# Tuning a minibinder against a glucose transporter's EIIB subunit

How do you grip a surface where hydrophobic side chains sit right beside arginines, lysines and amides? A binder has to cover the nonpolar patches without stranding polar groups that would otherwise bond to water. That is the problem posed by this site on the EIIB subunit of a glucose PTS transporter from Bacilli. All structures and binding effects here are computed, not measured.

Target: MAQKDYSQLAKAIVAGVGGKENIDSLIHCITRLRFYLKDESKAQTETIKALDGVINVQKASGQYQVVIGNQVTAVYDAVIAEIGADFADEDETAQVVAKTKRKQNLTPWGT

Starting 70-residue minibinder: SKFIFEFEIEADNDEDAEDAMFKILMEAKKFEGFDKEAAKKQFLEIIDRLFKDNPELKKEALIILDSFLN

Computed backbone of the complex, before any changes:
């Protein structure tokens, strides 16, 4: 039943980064949430690192990166549910995921 | 018969290299005949080689690899 608990993790991450009002936008790659924060000094990095489901936190490329791993899409969806769809940003990673999510082939016989 | 999977990663930093490596793993998982145990062994070697001088990221990558092959 652990999958239903991503709302709690999402709430903790949002609070840890300084709340919804400190977030400009959010994207994700295959392993990481990548927040664009208004003020990174408000982020409680050690608190976020201690959360169950967070592997690490890194600040790079102007982003506050929360490393989730395999569950990143589910956690991202839960964070967007907490803060609102207006925070979702455009990303090439999202396009790649949509491209590989479903591919139509003539499955039975390849001829 | 064995299939050997080789690839080159060009990235500006270790985080982008990690991202590219796991993108390759996700594509490899789509192959008919994907062998989870063989892929795990191969990607453990890749992680050791790519991140030899970055032990913190290497630990992260190992945790992520295990979760991806779940």
């Amino acid at each position: 039943m652990a999958q239903k608990d991503y709302s709690q993790l999402a709430k903790a991450i949002v609070a840890g980064v300084g709340g919804k009002e400190n977030i400009d936008s959010l994207i994700h790659c295959i392993t990481r949430l990548r927040f664009y924060l208004k003020d990174e000094s408000k982020a409680q990095t050690e608190t976020i690192k201690a959360l169950d489901g967070v592997i690490n936190v890194q600040k790079a490329s102007g982003q506050y990166q929360v490393v989730i791993g395999n569950q990143v899409t589910a956690v991202y969806d839960a964070v967007i549910a907490e803060i609102g769809a207006d925070f979702a940003d455009e990303d090439e990673t999202a396009q790649v995921v949509a491209k590989t999510k479903r591919k139509q082939n003539l499955t039975p016989w390849g001829t | 018969s064995k299939f050997i999977f080789e690839f080159e990663i060009e990235a500006d930093n270790d985080e982008d290299a990690e991202d590219a490596m796991f993108k390759i793993l996700m594509e490899a998982k789509k192959f008919e005949g994907f062998d989870k145990e063989a892929a795990k062994k191969q990607f453990l070697e890749i992680i050791d080689r790519l991140f030899k001088d970055n032990p913190e990221l290497k630990k992260e990558a190992l945790i992520i690899l295990d979760s991806f092959l779940n």

Initially, the binder's helices 1 and 3 lie against the target's Cys29–Thr31 loop and nearby strand residues, including Arg32 and Ile55. Mutations always refer to the binder, and each trial is compared with the working design, the best one so far.

## 1. E15N/E18Q/K23Y

With E15N/E18Q/K23Y in helix 1, the binder's predicted hold on the target tightens. Asn15 hydrogen-bonds to target Arg32, where Glu15 only packed, and Gln18 replaces a salt bridge to that arginine with a hydrogen bond. Tyr23 keeps the lysine's contact with target Ile30 and adds Val96. The pose shifts, and binder Asp19 trades its hydrogen bond to the target's Ile30 backbone for bonds to Thr31 and a salt bridge with Arg34. No single mutation can take the credit here, but all three enter the working design.

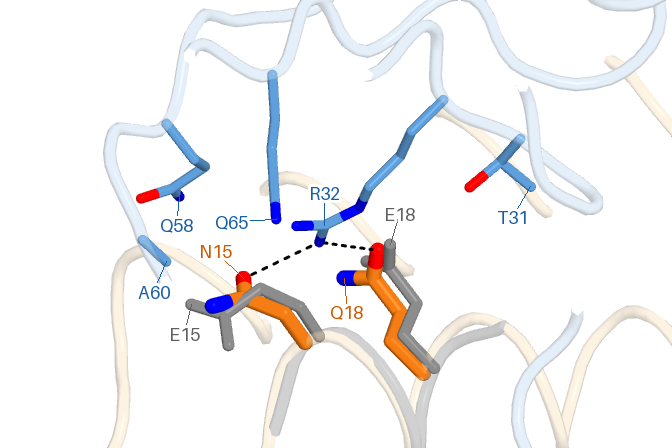
E15N and E18Q near target Arg32 and Gln58, with old side chains gray, new ones orange and target residues blue. Only one of the repeated predictions is pictured each time, with dashes for its possible hydrogen bonds; the text follows the consensus of the predictions, so the two can differ.

## 2. F34Q

The F34Q variant will presumably bind far more weakly than the working design. The binder's loop residue Phe34 rests against target Trp109, whereas with glutamine no reliable complex emerges. A flexible amide is probably a poor substitute for the ring, either at the interface or within the binder's own fold.

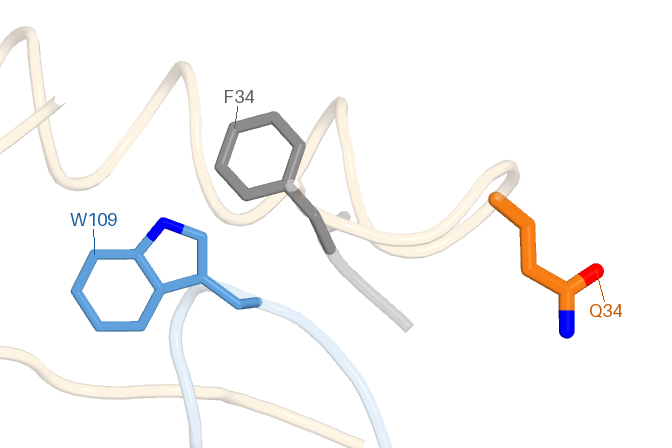
F34Q on the earlier pose, beside target Trp109.

## 3. G33M

In the model, G33M underperforms the working design. Gly33, in the same binder loop, only grazes target Trp109 and Gly110. Methionine finds no lasting partner, and the pose moves. The loop may need glycine's backbone freedom.

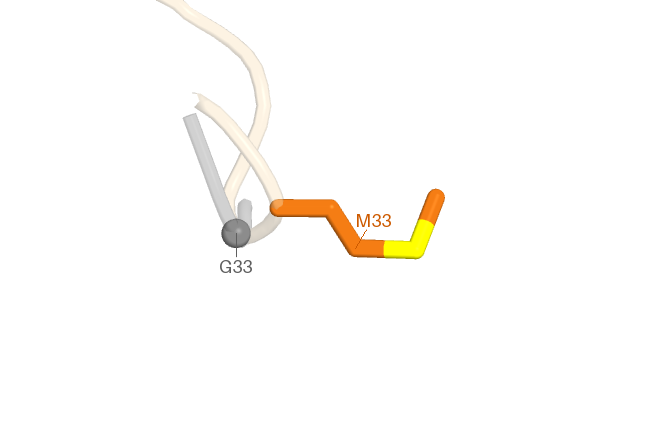
G33M, with the old binder laid onto the new pose.

## 4. E56K

For the binder carrying E56K, predicted association is strongly disfavored. Glu56 in helix 3 hydrogen-bonds to target Asn56, while the lysine variant has no credible docking arrangement. Replacing an acceptor with a positively charged donor plausibly breaks that bond and clashes electrostatically with this basic site.

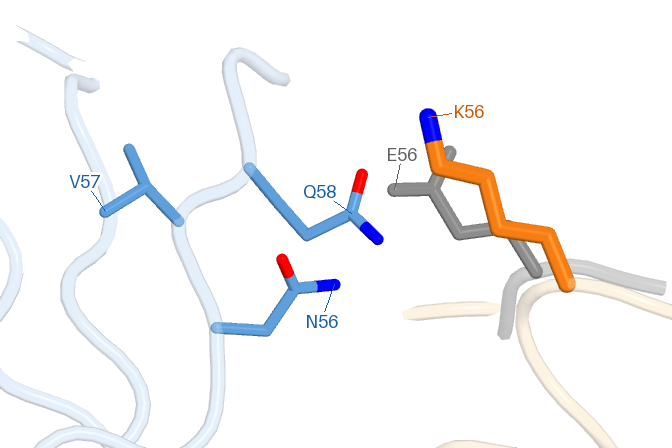
E56K beside target Asn56, Val57 and Gln58.

## 5. F68Y

Under F68Y, the interaction is expected to be essentially unaffected. Phe68 in helix 3 lies against target Thr31 and Asn70, and tyrosine retains only Asn70. Elsewhere, binder Glu8 reaches target Lys103. The added hydroxyl seems tolerated without being useful, so Phe68 stays.

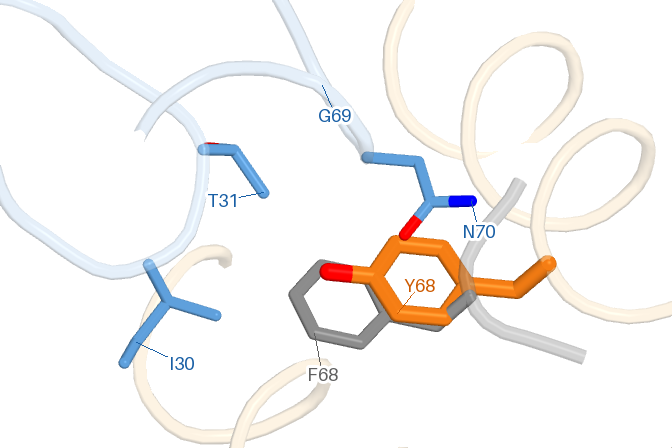
F68Y near target Thr31 and Asn70.

## 6. N15P/Y23K/I64L

Incorporating N15P/Y23K/I64L reduces predicted affinity. Proline in helix 1 cannot make Asn15's hydrogen bond to target Arg32. Lys23 only brushes target Ile30, where tyrosine covered both Ile30 and Val96. In helix 3, Leu64 keeps target Thr31 and Ile55 but exchanges Gly69 for Val67. The helix 1 losses are the likelier culprits, though this trial cannot separate them.

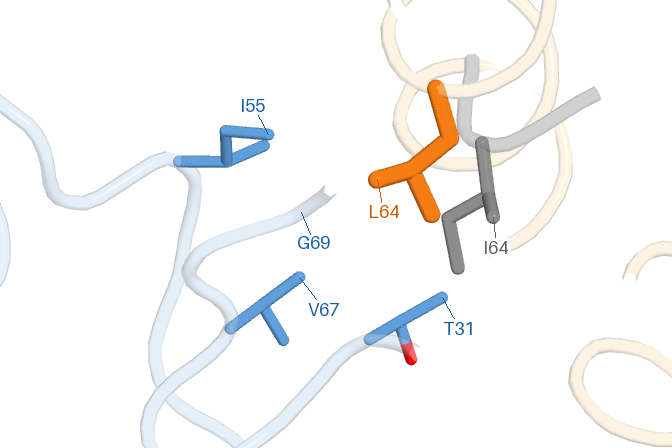
I64L among target Thr31, Ile55, Val67 and Gly69.

## 7. F68L

With F68L, the modelled grip loosens. Leucine keeps target Asn70 and loses Thr31, just as tyrosine did, so that loss alone is no explanation. This time, binder Asp19 also loses its bond to the target's Thr31 backbone, and binder Tyr23 leaves Ile30. A large ring at position 68 may help seat its neighbors.

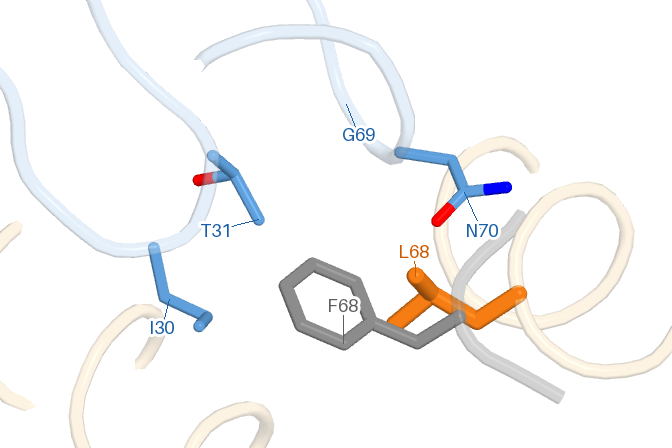
F68L near target Ile30, Thr31 and Asn70.

## 8. E8V/D19H/E56Q

The E8V/D19H/E56Q variant is expected to bind much more weakly, and no convincing pose is found. Loop residue Glu8 only skims target Lys99, and Glu56 bonds to target Asn56. Asp19 in helix 1 does more, hydrogen-bonding to target Thr31's side chain and backbone and pairing with Arg34. Histidine would struggle to reproduce that network, but three acids vanish together, so the blame cannot be assigned.

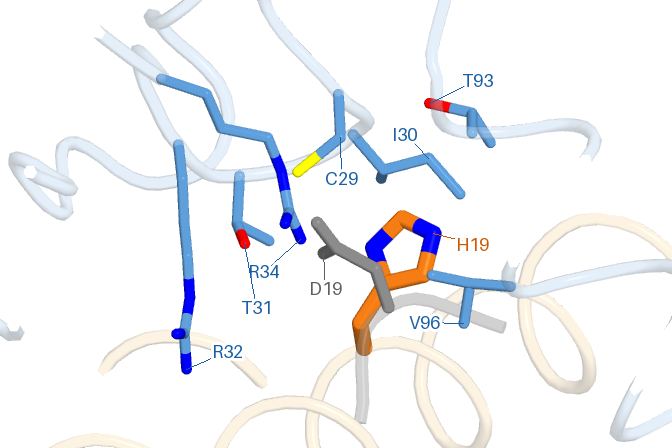
D19H facing target Cys29, Ile30, Thr31, Arg32 and Arg34.

## 9. F34Y

The F34Y variant's predicted binding parallels that of the working design, which is kept. Tyrosine gives up the steady contact with target Trp109 at no apparent cost. Set beside F34Q, this suggests that having an aromatic ring matters more than that contact, perhaps because it supports the binder's fold.

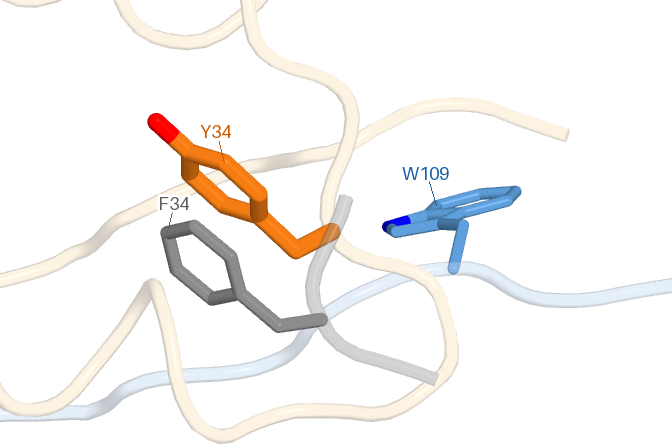
F34Y beside target Trp109.

## 10. K2P

For the binder carrying K2P, computed association is favored over the working design. Neither residue steadily touches the target, but binder Phe5 now meets target Leu106 and binder Glu10 meets Lys103. Proline may stiffen the binder's N-terminal loop, and removing a positive charge could help near the target's lysine-rich tail. K2P is carried forward.

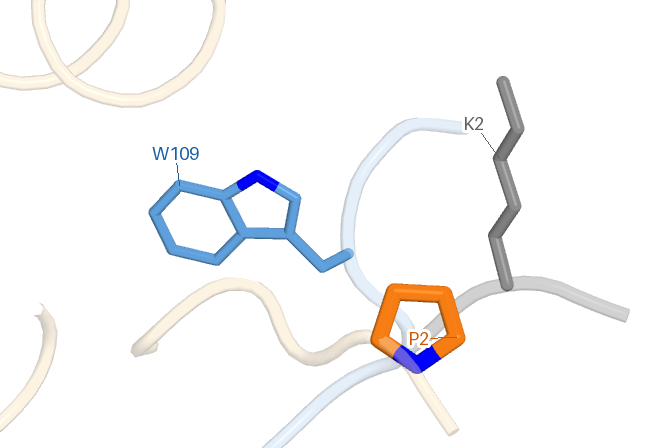
K2P near target Trp109, with the old binder laid onto the new pose.

## 11. F7L/S67T/F68H

Under F7L/S67T/F68H, the predicted interaction is disfavored. Loop residue Leu7 retains little of phenylalanine's packing against target Gln104. In helix 3, position 67 gains a backbone hydrogen bond to target Asn70, while His68 keeps Asn70 but loses Thr31. Shrinking both phenylalanines may outweigh the new bond.

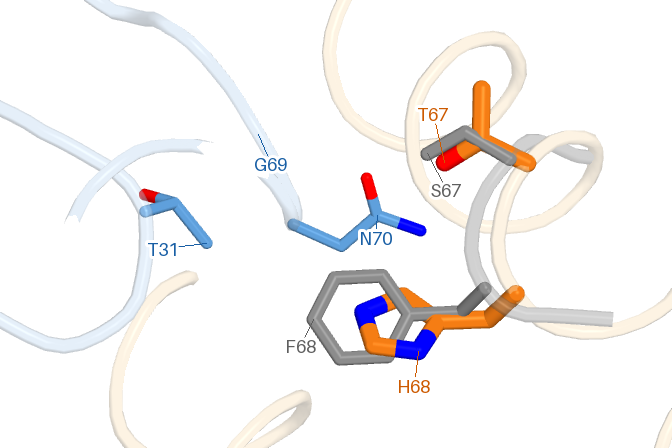
S67T and F68H near target Thr31, Gly69 and Asn70.

## 12. Y23Q

Incorporating Y23Q is expected to lower affinity. In the working design, Tyr23 now spans target Ile30, Val97 and Thr100, while glutamine reaches only Ile30. The broad ring apparently bridges the target's loop and its C-terminal region in a way that a slimmer amide cannot.

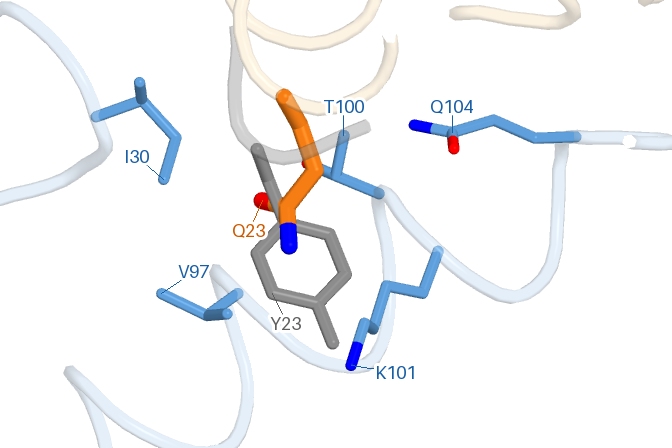
Y23Q near target Ile30, Val97 and Thr100.

## 13. Y23K

With Y23K, the computed hold slackens. Lysine likewise keeps only target Ile30. The pose shifts, and the contacts of binder Phe5 and Glu10 with target Leu106 and Lys103 disappear. Since this reverts position 23 alone, it supports a real contribution from tyrosine in trial 1.

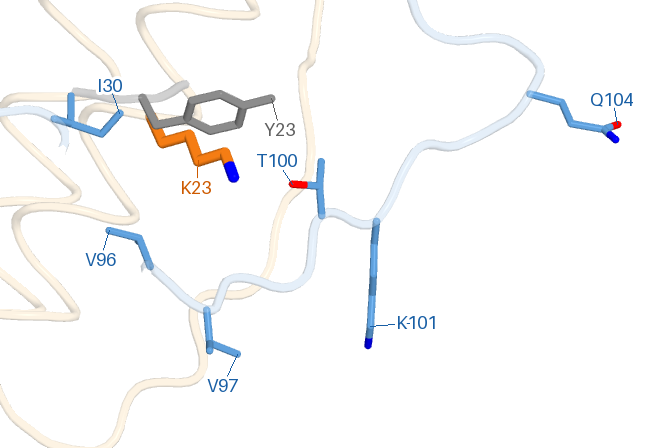
Y23K near target Ile30, Val97 and Thr100.

## 14. I4V

The I4V variant should, by prediction, bind more strongly than the working design. Ile4 in the N-terminal loop packs against target Trp109, whereas valine only grazes it and Pro108. Binder Ile24 and Glu27 now contact target Leu106 as Phe5 leaves it. Binder Asp19 regains its bond to the target's Ile30 backbone but loses the Arg34 salt bridge. The smaller side chain may let the target's tail settle against helix 1. I4V joins the working design.

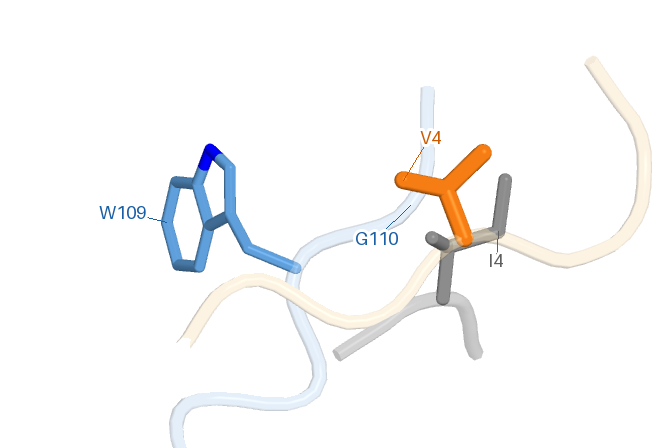
I4V near target Trp109 and Gly110, with the old binder laid onto the new pose.

## 15. Y23P

In the model, Y23P falls far short of the working design. Tyr23 by now touches target Ile30, Thr100, Lys101 and Gln104, and proline keeps only Ile30. Proline also lacks the backbone NH that helix 1 needs, which probably explains why it costs more than glutamine or lysine.

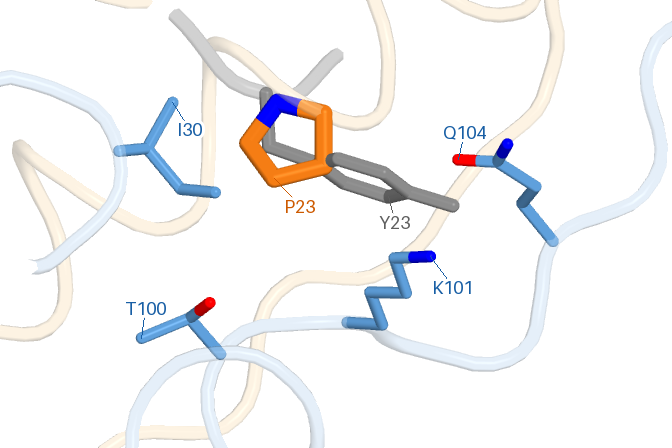
Y23P near target Ile30, Thr100, Lys101 and Gln104.

## 16. E8D

For the binder carrying E8D, predicted association is disfavored. Glu8 lightly touches target Lys103–Asn105, while the shorter aspartate skims Lys99–Lys101 in a shifted pose. Binder Asp12 loses its salt bridge to target Lys103, and binder Phe5 leaves Pro108. Other contacts form, so the cause is uncertain, but keeping the charge is not enough.

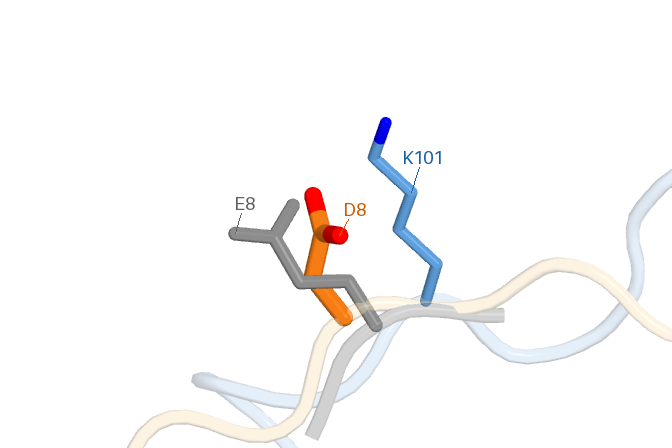
E8D near target Lys101, with the old binder laid onto the new pose.

## What this target wants

The best design carries K2P/I4V/E15N/E18Q/K23Y. It is predicted to bind far better than the start, with a confidently modelled interface.

Final design: SPFVFEFEIEADNDNDAQDAMFYILMEAKKFEGFDKEAAKKQFLEIIDRLFKDNPELKKEALIILDSFLN

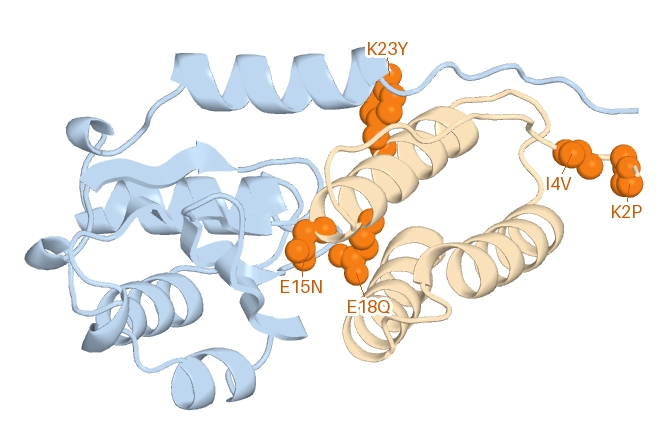
The final complex, with the target pale blue, the binder pale orange and mutated side chains as orange spheres.

The predictions favor hydrogen-bond acceptors around the target's polar core. Binder Asn15, Gln18 and Glu60 engage target Arg32, Asp19 bonds to Ile30 and Thr31, and Glu56 bonds to Asn56. Binder Asp12 and Asp16 pair with target lysines and Arg34, respectively. Nonpolar binder residues Phe22, Ile63 and Ile64 cover target Thr31 and Ile55, although most of these positions were never varied alone.

They also favor tyrosine at binder position 23, bridging target Ile30 and the tail, and phenylalanine or tyrosine at 34 and 68. In the binder's loops, Pro2, Val4, Glu8 and Gly33 are preferred over the alternatives tried, despite little direct contact. The changes to avoid are proline within helix 1, lysine at 56, stripping several acids at once, and replacing those aromatic rings with slimmer side chains.